# Fitting a nanobody to an IDEAL domain

A methionine sits beside a glycine on one helix of an IDEAL domain-containing protein from Bacillaceae. Leucines lie close by, and a loop rich in acidic residues borders the site. This is the surface our nanobody faces.

The target sequence: MDSKEYEKYIIENYQAQEKGMILLFAQWCINNNLEPKVLYKEAYPNQDENKVLEEVMELTVSKKEADEIDHYLLLDALQAYGNDDLAFIVAQYVEKMD

The starting nanobody: AVQLQASGGGFVQPGGSLRLSCAASGFTLSTYDMNWFRQAPGKEREFVSEISSDGTTTYYADSVKGRFTISRDNSKNTVYLQMNSLRAEDTATYYCAKVFRFQAGQPFFLYWGQGTQVTVSS

Every structure and binding effect here is computed rather than measured. Residues are numbered sequentially along each chain, not by an antibody scheme.

At the start, the binder's CDR3 loop lays Phe100, Phe102 and Phe109 around target Leu24, while CDR2 and the framework lean on the target's N-terminal stretch. Each candidate is made from, and compared with, the best design so far, called the parent.

## The flanks of the interface

Problem: Following Y59R in CDR2 and L110A in CDR3, how does the binder compare with the starting design?

Solution: It is predicted to bind far better, and becomes the parent. Binder Tyr59 rested on target Tyr6, while Leu110 touched target Tyr14 and hydrogen-bonded through its backbone to Gln17. Arg59 has no lasting partner, and Ala110 only grazes target Ile11. The binder shifts, its Phe37 leaving the target and its Phe27 settling on target Asp70 and Leu73. The gain may come from this repositioning, though neither mutation is tested alone.

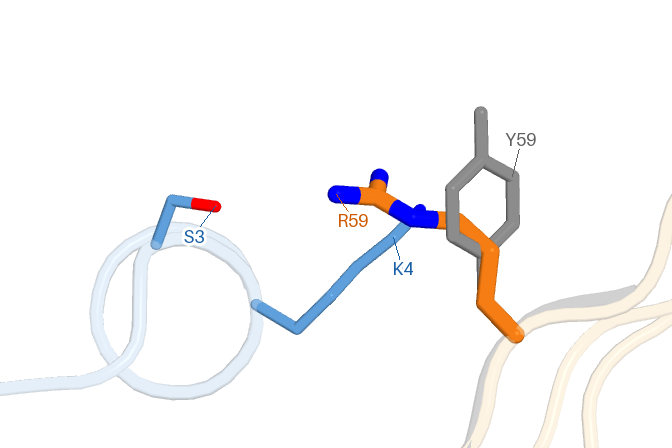
Y59R near target Ser3 and Lys4, with the old binder laid onto the new pose, the old side chain gray, the new one orange and target residues blue. Here and below, any dashes link polar atoms that lie close in one sampled model; the text counts only contacts that most of the models share.

## The helical patch and its border

Problem: What happens to binding with F109Q in CDR3?

Solution: Predicted binding drops sharply, and the parent stays. Binder Phe109 covers target Gly20, Met21, Leu24, Ala77 and Tyr81, whereas the glutamine candidate cannot be placed reliably. Glycine and alanine leave room for a flat ring among larger hydrophobic neighbours, and a polar amide is probably a poor filler for that space.

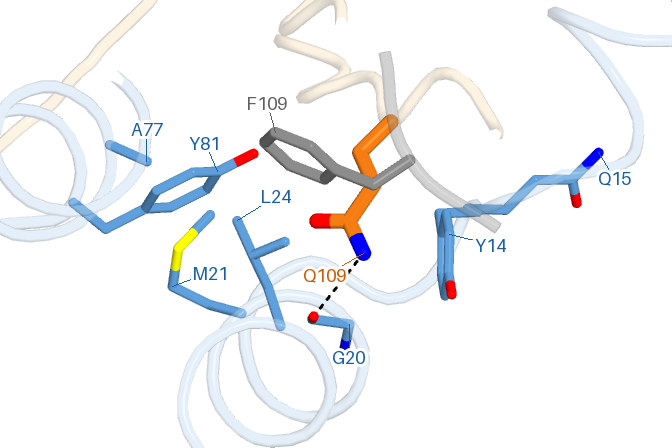
F109Q among target Gly20, Met21, Leu24, Ala77 and Tyr81.

Problem: Do R59Q, F108M and Y111F leave binding intact?

Solution: No, they are predicted to impair it severely. In the parent, Arg59 is unengaged, Phe108 lies against target Leu23 and Leu24, and Tyr111 touches target Leu73 and hydrogen-bonds to Asp76. No dependable pose emerges. Losing the ring at 108 or the hydroxyl at 111 could each be responsible.

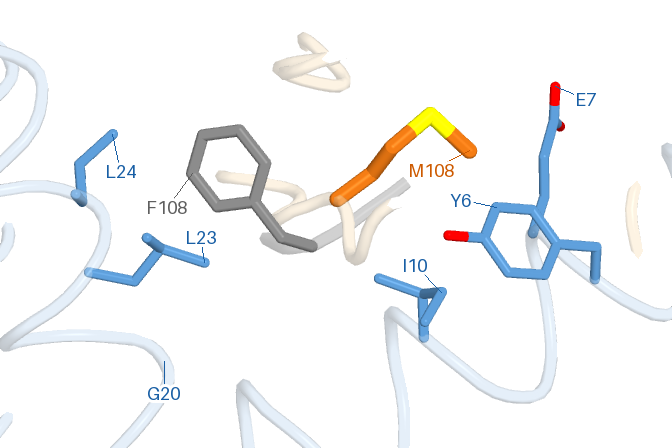
F108M near target Gly20, Leu23 and Leu24.

Problem: After F100L and R101K in CDR3, how does the candidate compare with the parent?

Solution: It is expected to bind far worse. Binder Phe100 spans target Leu24, Ile69 and Leu73, while Arg101 forms a salt bridge with target Glu7 and a backbone hydrogen bond to Asp67. The new contacts are too uncertain to read. Both mutations look conservative, but leucine offers less surface and lysine fewer ways to hydrogen-bond.

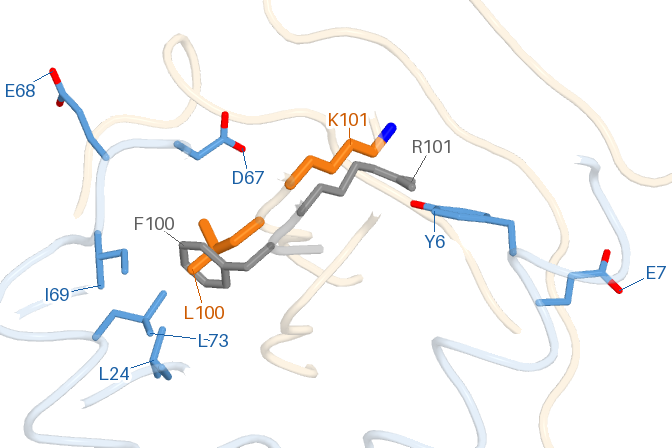
F100L and R101K with target Glu7, Leu24, Asp67, Ile69 and Leu73.

Problem: What happens when P107N and F109L are introduced together?

Solution: Computed binding falls steeply, with no clear placement on the target. Binder Pro107, which rests against target Glu7, gives way to a more flexible residue. Leucine keeps position 109 hydrophobic but may not fill the ring's place, although the paired mutation prevents a firm conclusion.

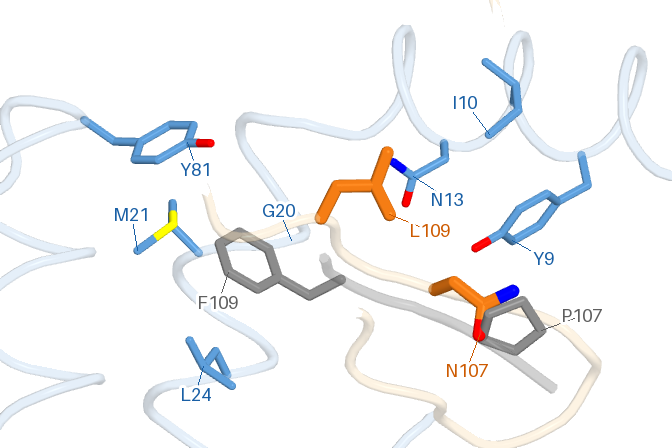
F109L and P107N near target Ile10, Gly20, Met21, Leu24 and Tyr81.

Problem: Does binding survive Y32T, P107A and F109N?

Solution: No, the prediction is much worse, and the pose is unresolved. In CDR1, Tyr32 lies against target Glu68 and hydrogen-bonds to the backbone of Glu68 and Asp70. Threonine is probably too short to do the same. The candidate also gives up its proline and makes position 109 polar, so the blame cannot be divided.

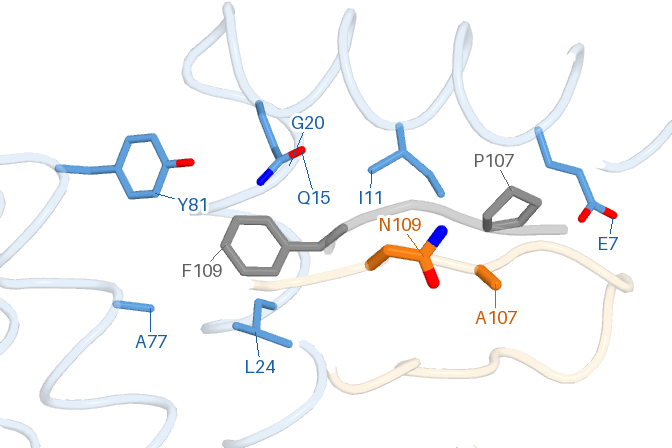
F109N and P107A, laid onto the parent's pose, near target Glu7, Gly20, Leu24 and Tyr81.

Problem: With Y32Q, F100M and P107S, how does the binder measure up to the parent?

Solution: It is modelled to bind far worse, and finds no convincing position. Glutamine can still hydrogen-bond and methionine is still hydrophobic, but neither is a rigid ring like those the parent sets against target Glu68 and Ile69. Replacing binder Pro107 may loosen CDR3 as well.

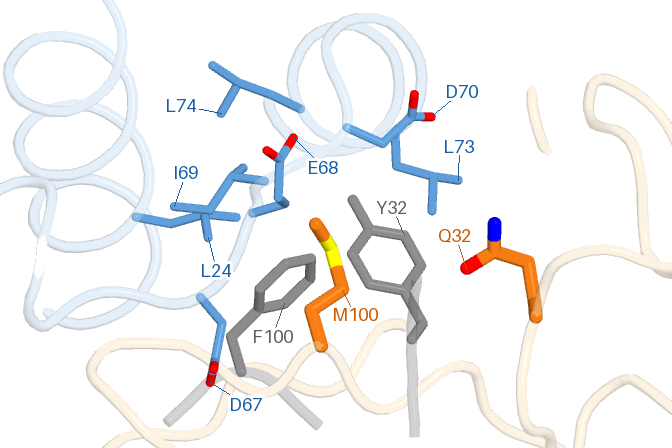
F100M and Y32Q beside target Leu24, Glu68, Ile69, Asp70 and Leu73.

Problem: What do F27P, Y32R and F109T do to binding?

Solution: Predicted binding decreases greatly, leaving no trustworthy pose. The mutations remove the rings that meet target Asp70 and Leu73, the loop at Glu68, and the patch around Met21. Arginine might seem suited to an acidic loop, but any attraction appears insufficient in this combination.

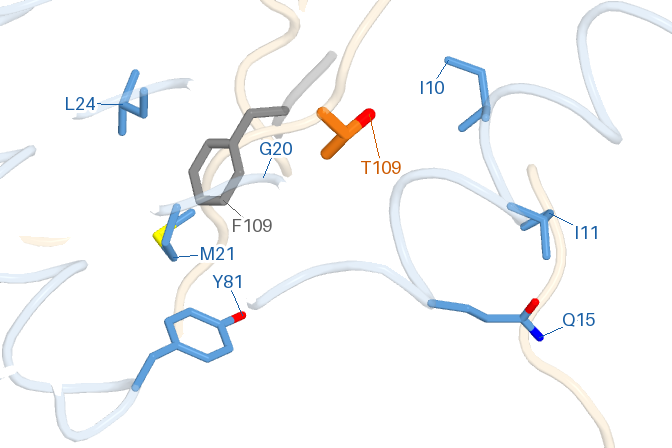
F109T near target Gly20, Met21, Leu24 and Tyr81.

## The middle of CDR3 and the target's loop

Problem: Do R59F, R101L and A110S leave binding intact?

Solution: Yes, predicted binding is essentially untouched, and the parent is kept. Position 59 stays unengaged. Leu101 trades arginine's bonds to target Glu7 and Asp67 for contact with Tyr9, and the Ser110 backbone bonds to target Gln17. The pose shifts, bringing binder Phe102 onto target Leu24 and Gln27. The salt bridge seems dispensable, at least when other contacts replace it.

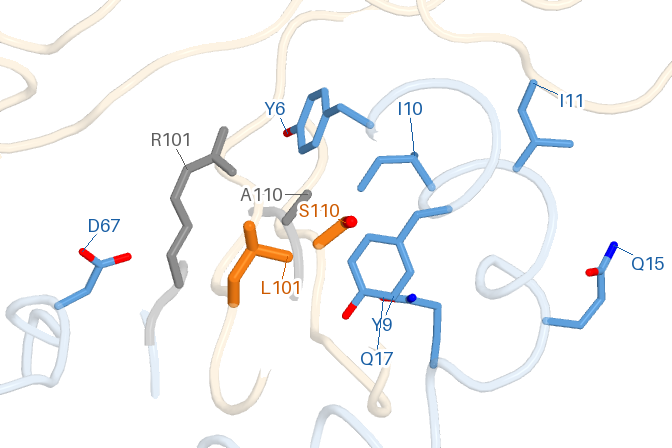
R101L and A110S with target Tyr9, Ile11, Gln17 and Asp67.

Problem: Following R59Y, Q103R and A104G, how does the candidate compare?

Solution: It is predicted to bind better, and all three mutations carry forward. Neither the restored Tyr59 nor Gly104 holds a steady contact. Arg103 leans on target Glu65 as glutamine did, but loses the backbone hydrogen bond there. The contacts do not explain the gain, though positive charge near an acidic loop, or glycine's freedom to turn, might help.

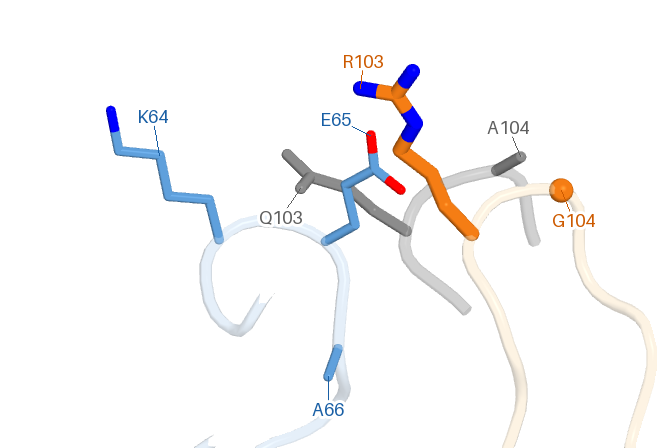
Q103R and A104G beside target Lys64, Glu65 and Ala66.

Problem: What happens to binding with F108W?

Solution: Computed binding increases, making this the new parent. Phenylalanine touched target Leu23 and Leu24, and the larger tryptophan bridges Leu23 and Leu59. Binder Phe102 moves from target Val61 to Leu24 and Gln27, while Arg103 leaves target Glu65 and bonds to the backbone of Glu58. The broader ring plausibly helps its neighbours settle across both helices.

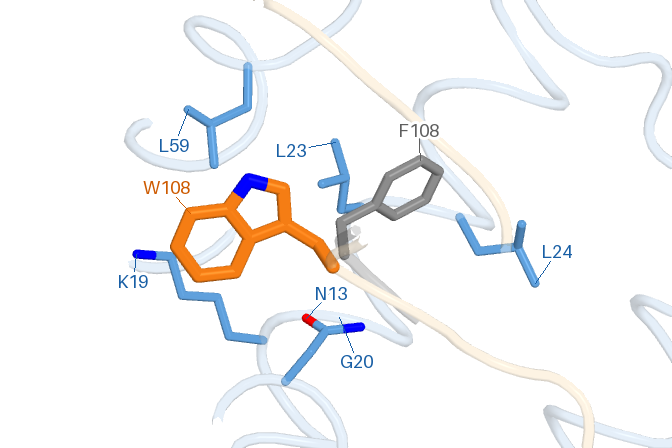
F108W among target Lys19, Leu23, Leu24 and Leu59.

## Around the rim of the site

Problem: Do F27Y in CDR1 and E50K in CDR2 preserve binding?

Solution: No, they weaken predicted binding greatly. Tyr27 keeps phenylalanine's contacts with target Asp70 and Leu73, and position 50 has no stable partner before or after. Yet the binder shifts, its Val2 and Tyr111 losing target Leu73 and its Tyr32 no longer resting on Glu68. The local contacts do not reveal whether the added hydroxyl or the reversed charge causes this.

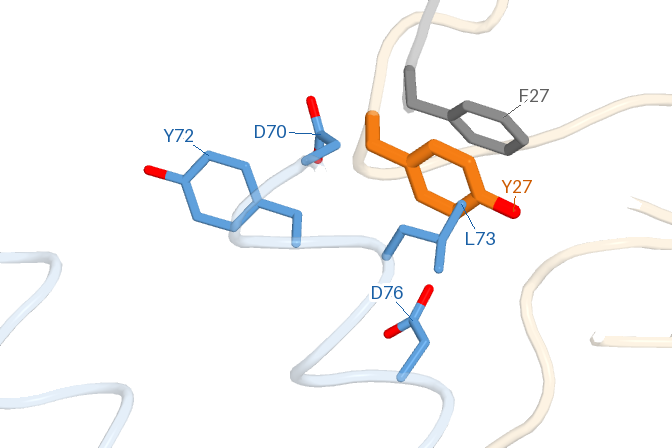
F27Y beside target Asp70, Tyr72, Leu73 and Asp76.

Problem: After P107Y alone, how does the binder compare with the parent?

Solution: It is expected to bind far worse. Pro107 sits against target Ile10 in this parent. Tyrosine instead reaches target Ala16, Lys19 and Leu59, hydrogen-bonding to Lys19. The binder moves, gaining contacts near the target's N-terminus but losing the backbone bond from its Arg101 to target Asp67. Proline's constraint on the loop may be worth more than the added contacts.

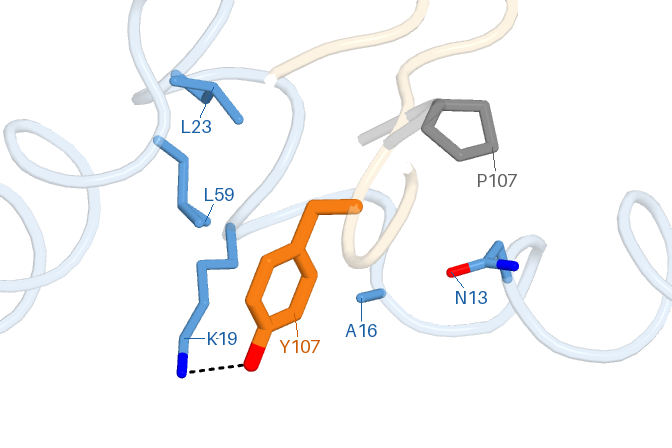
P107Y near target Ala16, Lys19 and Leu59, with the old binder laid onto the new pose.

Problem: What does W108E do to binding?

Solution: Modelled binding declines sharply. Glutamate still touches target Leu23 but loses tryptophan's reach to Leu59, and the pose shifts. A carboxylate is costly to remove from water, and these leucines offer it no polar partner, which probably adds to the cost of losing the ring.

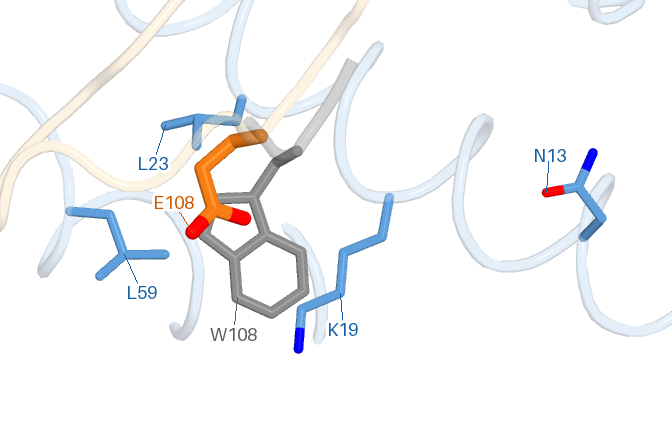
W108E with target Asn13, Lys19, Leu23 and Leu59.

Problem: Is binding intact after F27Y, R103K and P107A?

Solution: No, it is predicted to suffer badly. As the pose shifts, Tyr27 keeps target Leu73 but loses Asp70. Lys103 retains the backbone bond to target Leu59 and touches Val61, yet lacks arginine's bonds to the backbone of Glu58 and Thr60. Ala107 exchanges target Ile10 for backbone bonds with Asn13 and Gln15. Arginine's branched tip may suit its site better, but any of the mutations could contribute.

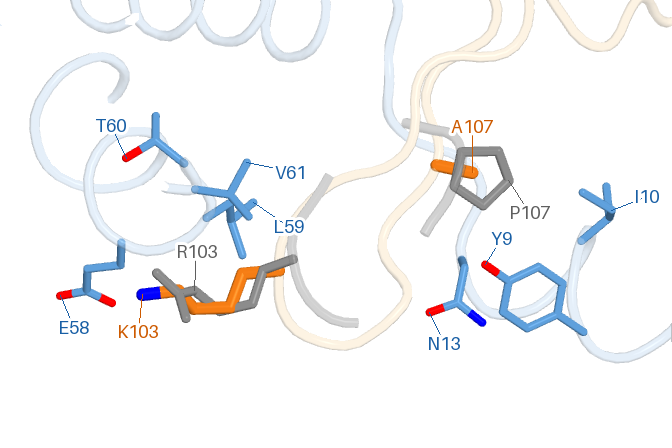
R103K and P107A near target Ile10, Asn13, Glu58, Leu59, Thr60 and Val61.

## The two sides of CDR3

Problem: Following Y32H, F100N and Q106W, how does the candidate compare?

Solution: Its computed binding is far worse, with no reliable pose. Binder Gln106 has no steady contact to lose. Histidine may fall short of the target backbone that Tyr32 reaches, and asparagine seems ill suited to replace Phe100 against target Leu24, Ile69 and Leu73.

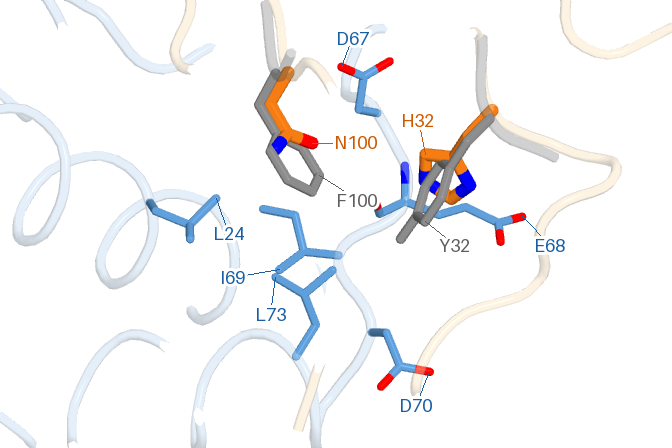
F100N and Y32H, laid onto the parent's pose, near target Leu24, Glu68, Ile69 and Leu73.

Problem: What happens when P107S and A110F are introduced?

Solution: Predicted binding decreases greatly. Ser107 gives up target Ile10 and only brushes Asn13, Leu23 and Leu59. Phe110, replacing an unengaged alanine, merely skims target Gln17 and Tyr81. The binder shifts, and CDR1 loses contacts with target Glu68 and Asp70. A looser loop or extra bulk at 110 could be displacing it.

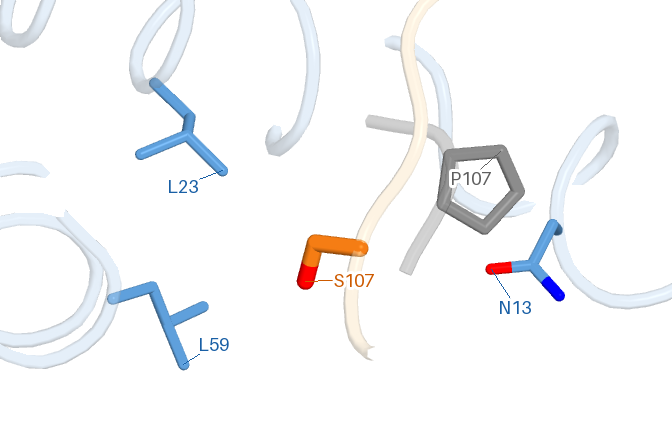
P107S near target Asn13, Leu23 and Leu59, with the old binder laid onto the new pose.

Problem: Do P107H and F109M leave binding intact?

Solution: No, they are expected to impair it severely, and the candidate's position is uncertain. Histidine replaces the proline lying on target Ile10, and a flexible chain replaces the ring over target Gly20 and Ala77. Hydrophobicity alone may be insufficient at 109, but losing the proline could also account for the result.

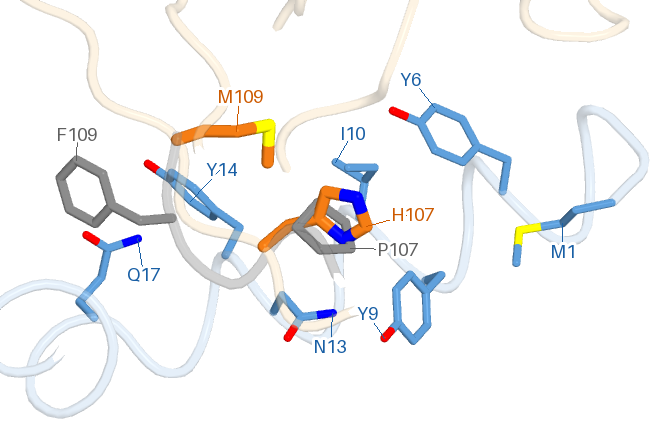
F109M and P107H near target Tyr9, Ile10, Asn13, Tyr14 and Gln17.

## The whole interface

The best design overall is the F108W candidate, which also carries Q103R, A104G and L110A, with position 59 back at its original tyrosine. It is predicted to bind far better than the start, through a confidently modelled interface.

Its sequence: AVQLQASGGGFVQPGGSLRLSCAASGFTLSTYDMNWFRQAPGKEREFVSEISSDGTTTYYADSVKGRFTISRDNSKNTVYLQMNSLRAEDTATYYCAKVFRFRGGQPWFAYWGQGTQVTVSS

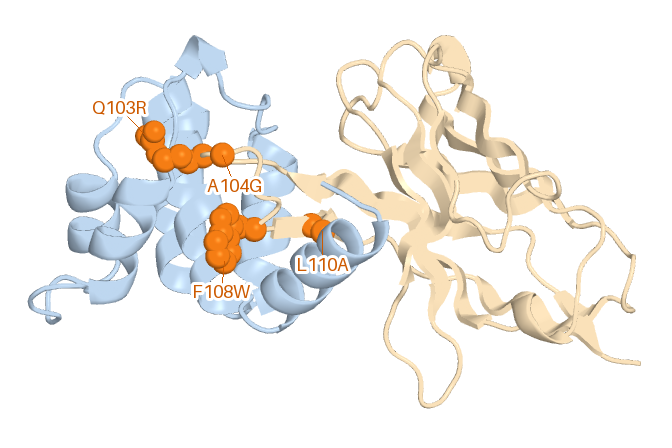
The final complex, with the target pale blue, the binder pale orange and side chains that differ from the start as orange spheres.

The predictions favor aromatic side chains over the target's hydrophobic helices. The clearest cases are binder Phe109, on the patch around target Gly20 and Ala77, and Trp108, between target Leu23 and Leu59. Binder Phe100 and Phe102 complete the cover around target Leu24, although neither is tested alone.

At the edges, the favored design uses long side chains to make hydrogen bonds: binder Tyr32 and Arg103 to the target's backbone, and Tyr111 to target Asp76. It also keeps Phe27 against target Leu73, a proline at 107 and a small residue at 110, while positions 59 and 101 appear more tolerant.

The predictions argue against polar or charged replacements for the central rings, and against replacing Pro107, even with a residue that touches more of the target. They favor a binder whose CDR3 covers the helices while CDR1 stays seated on the target's loop.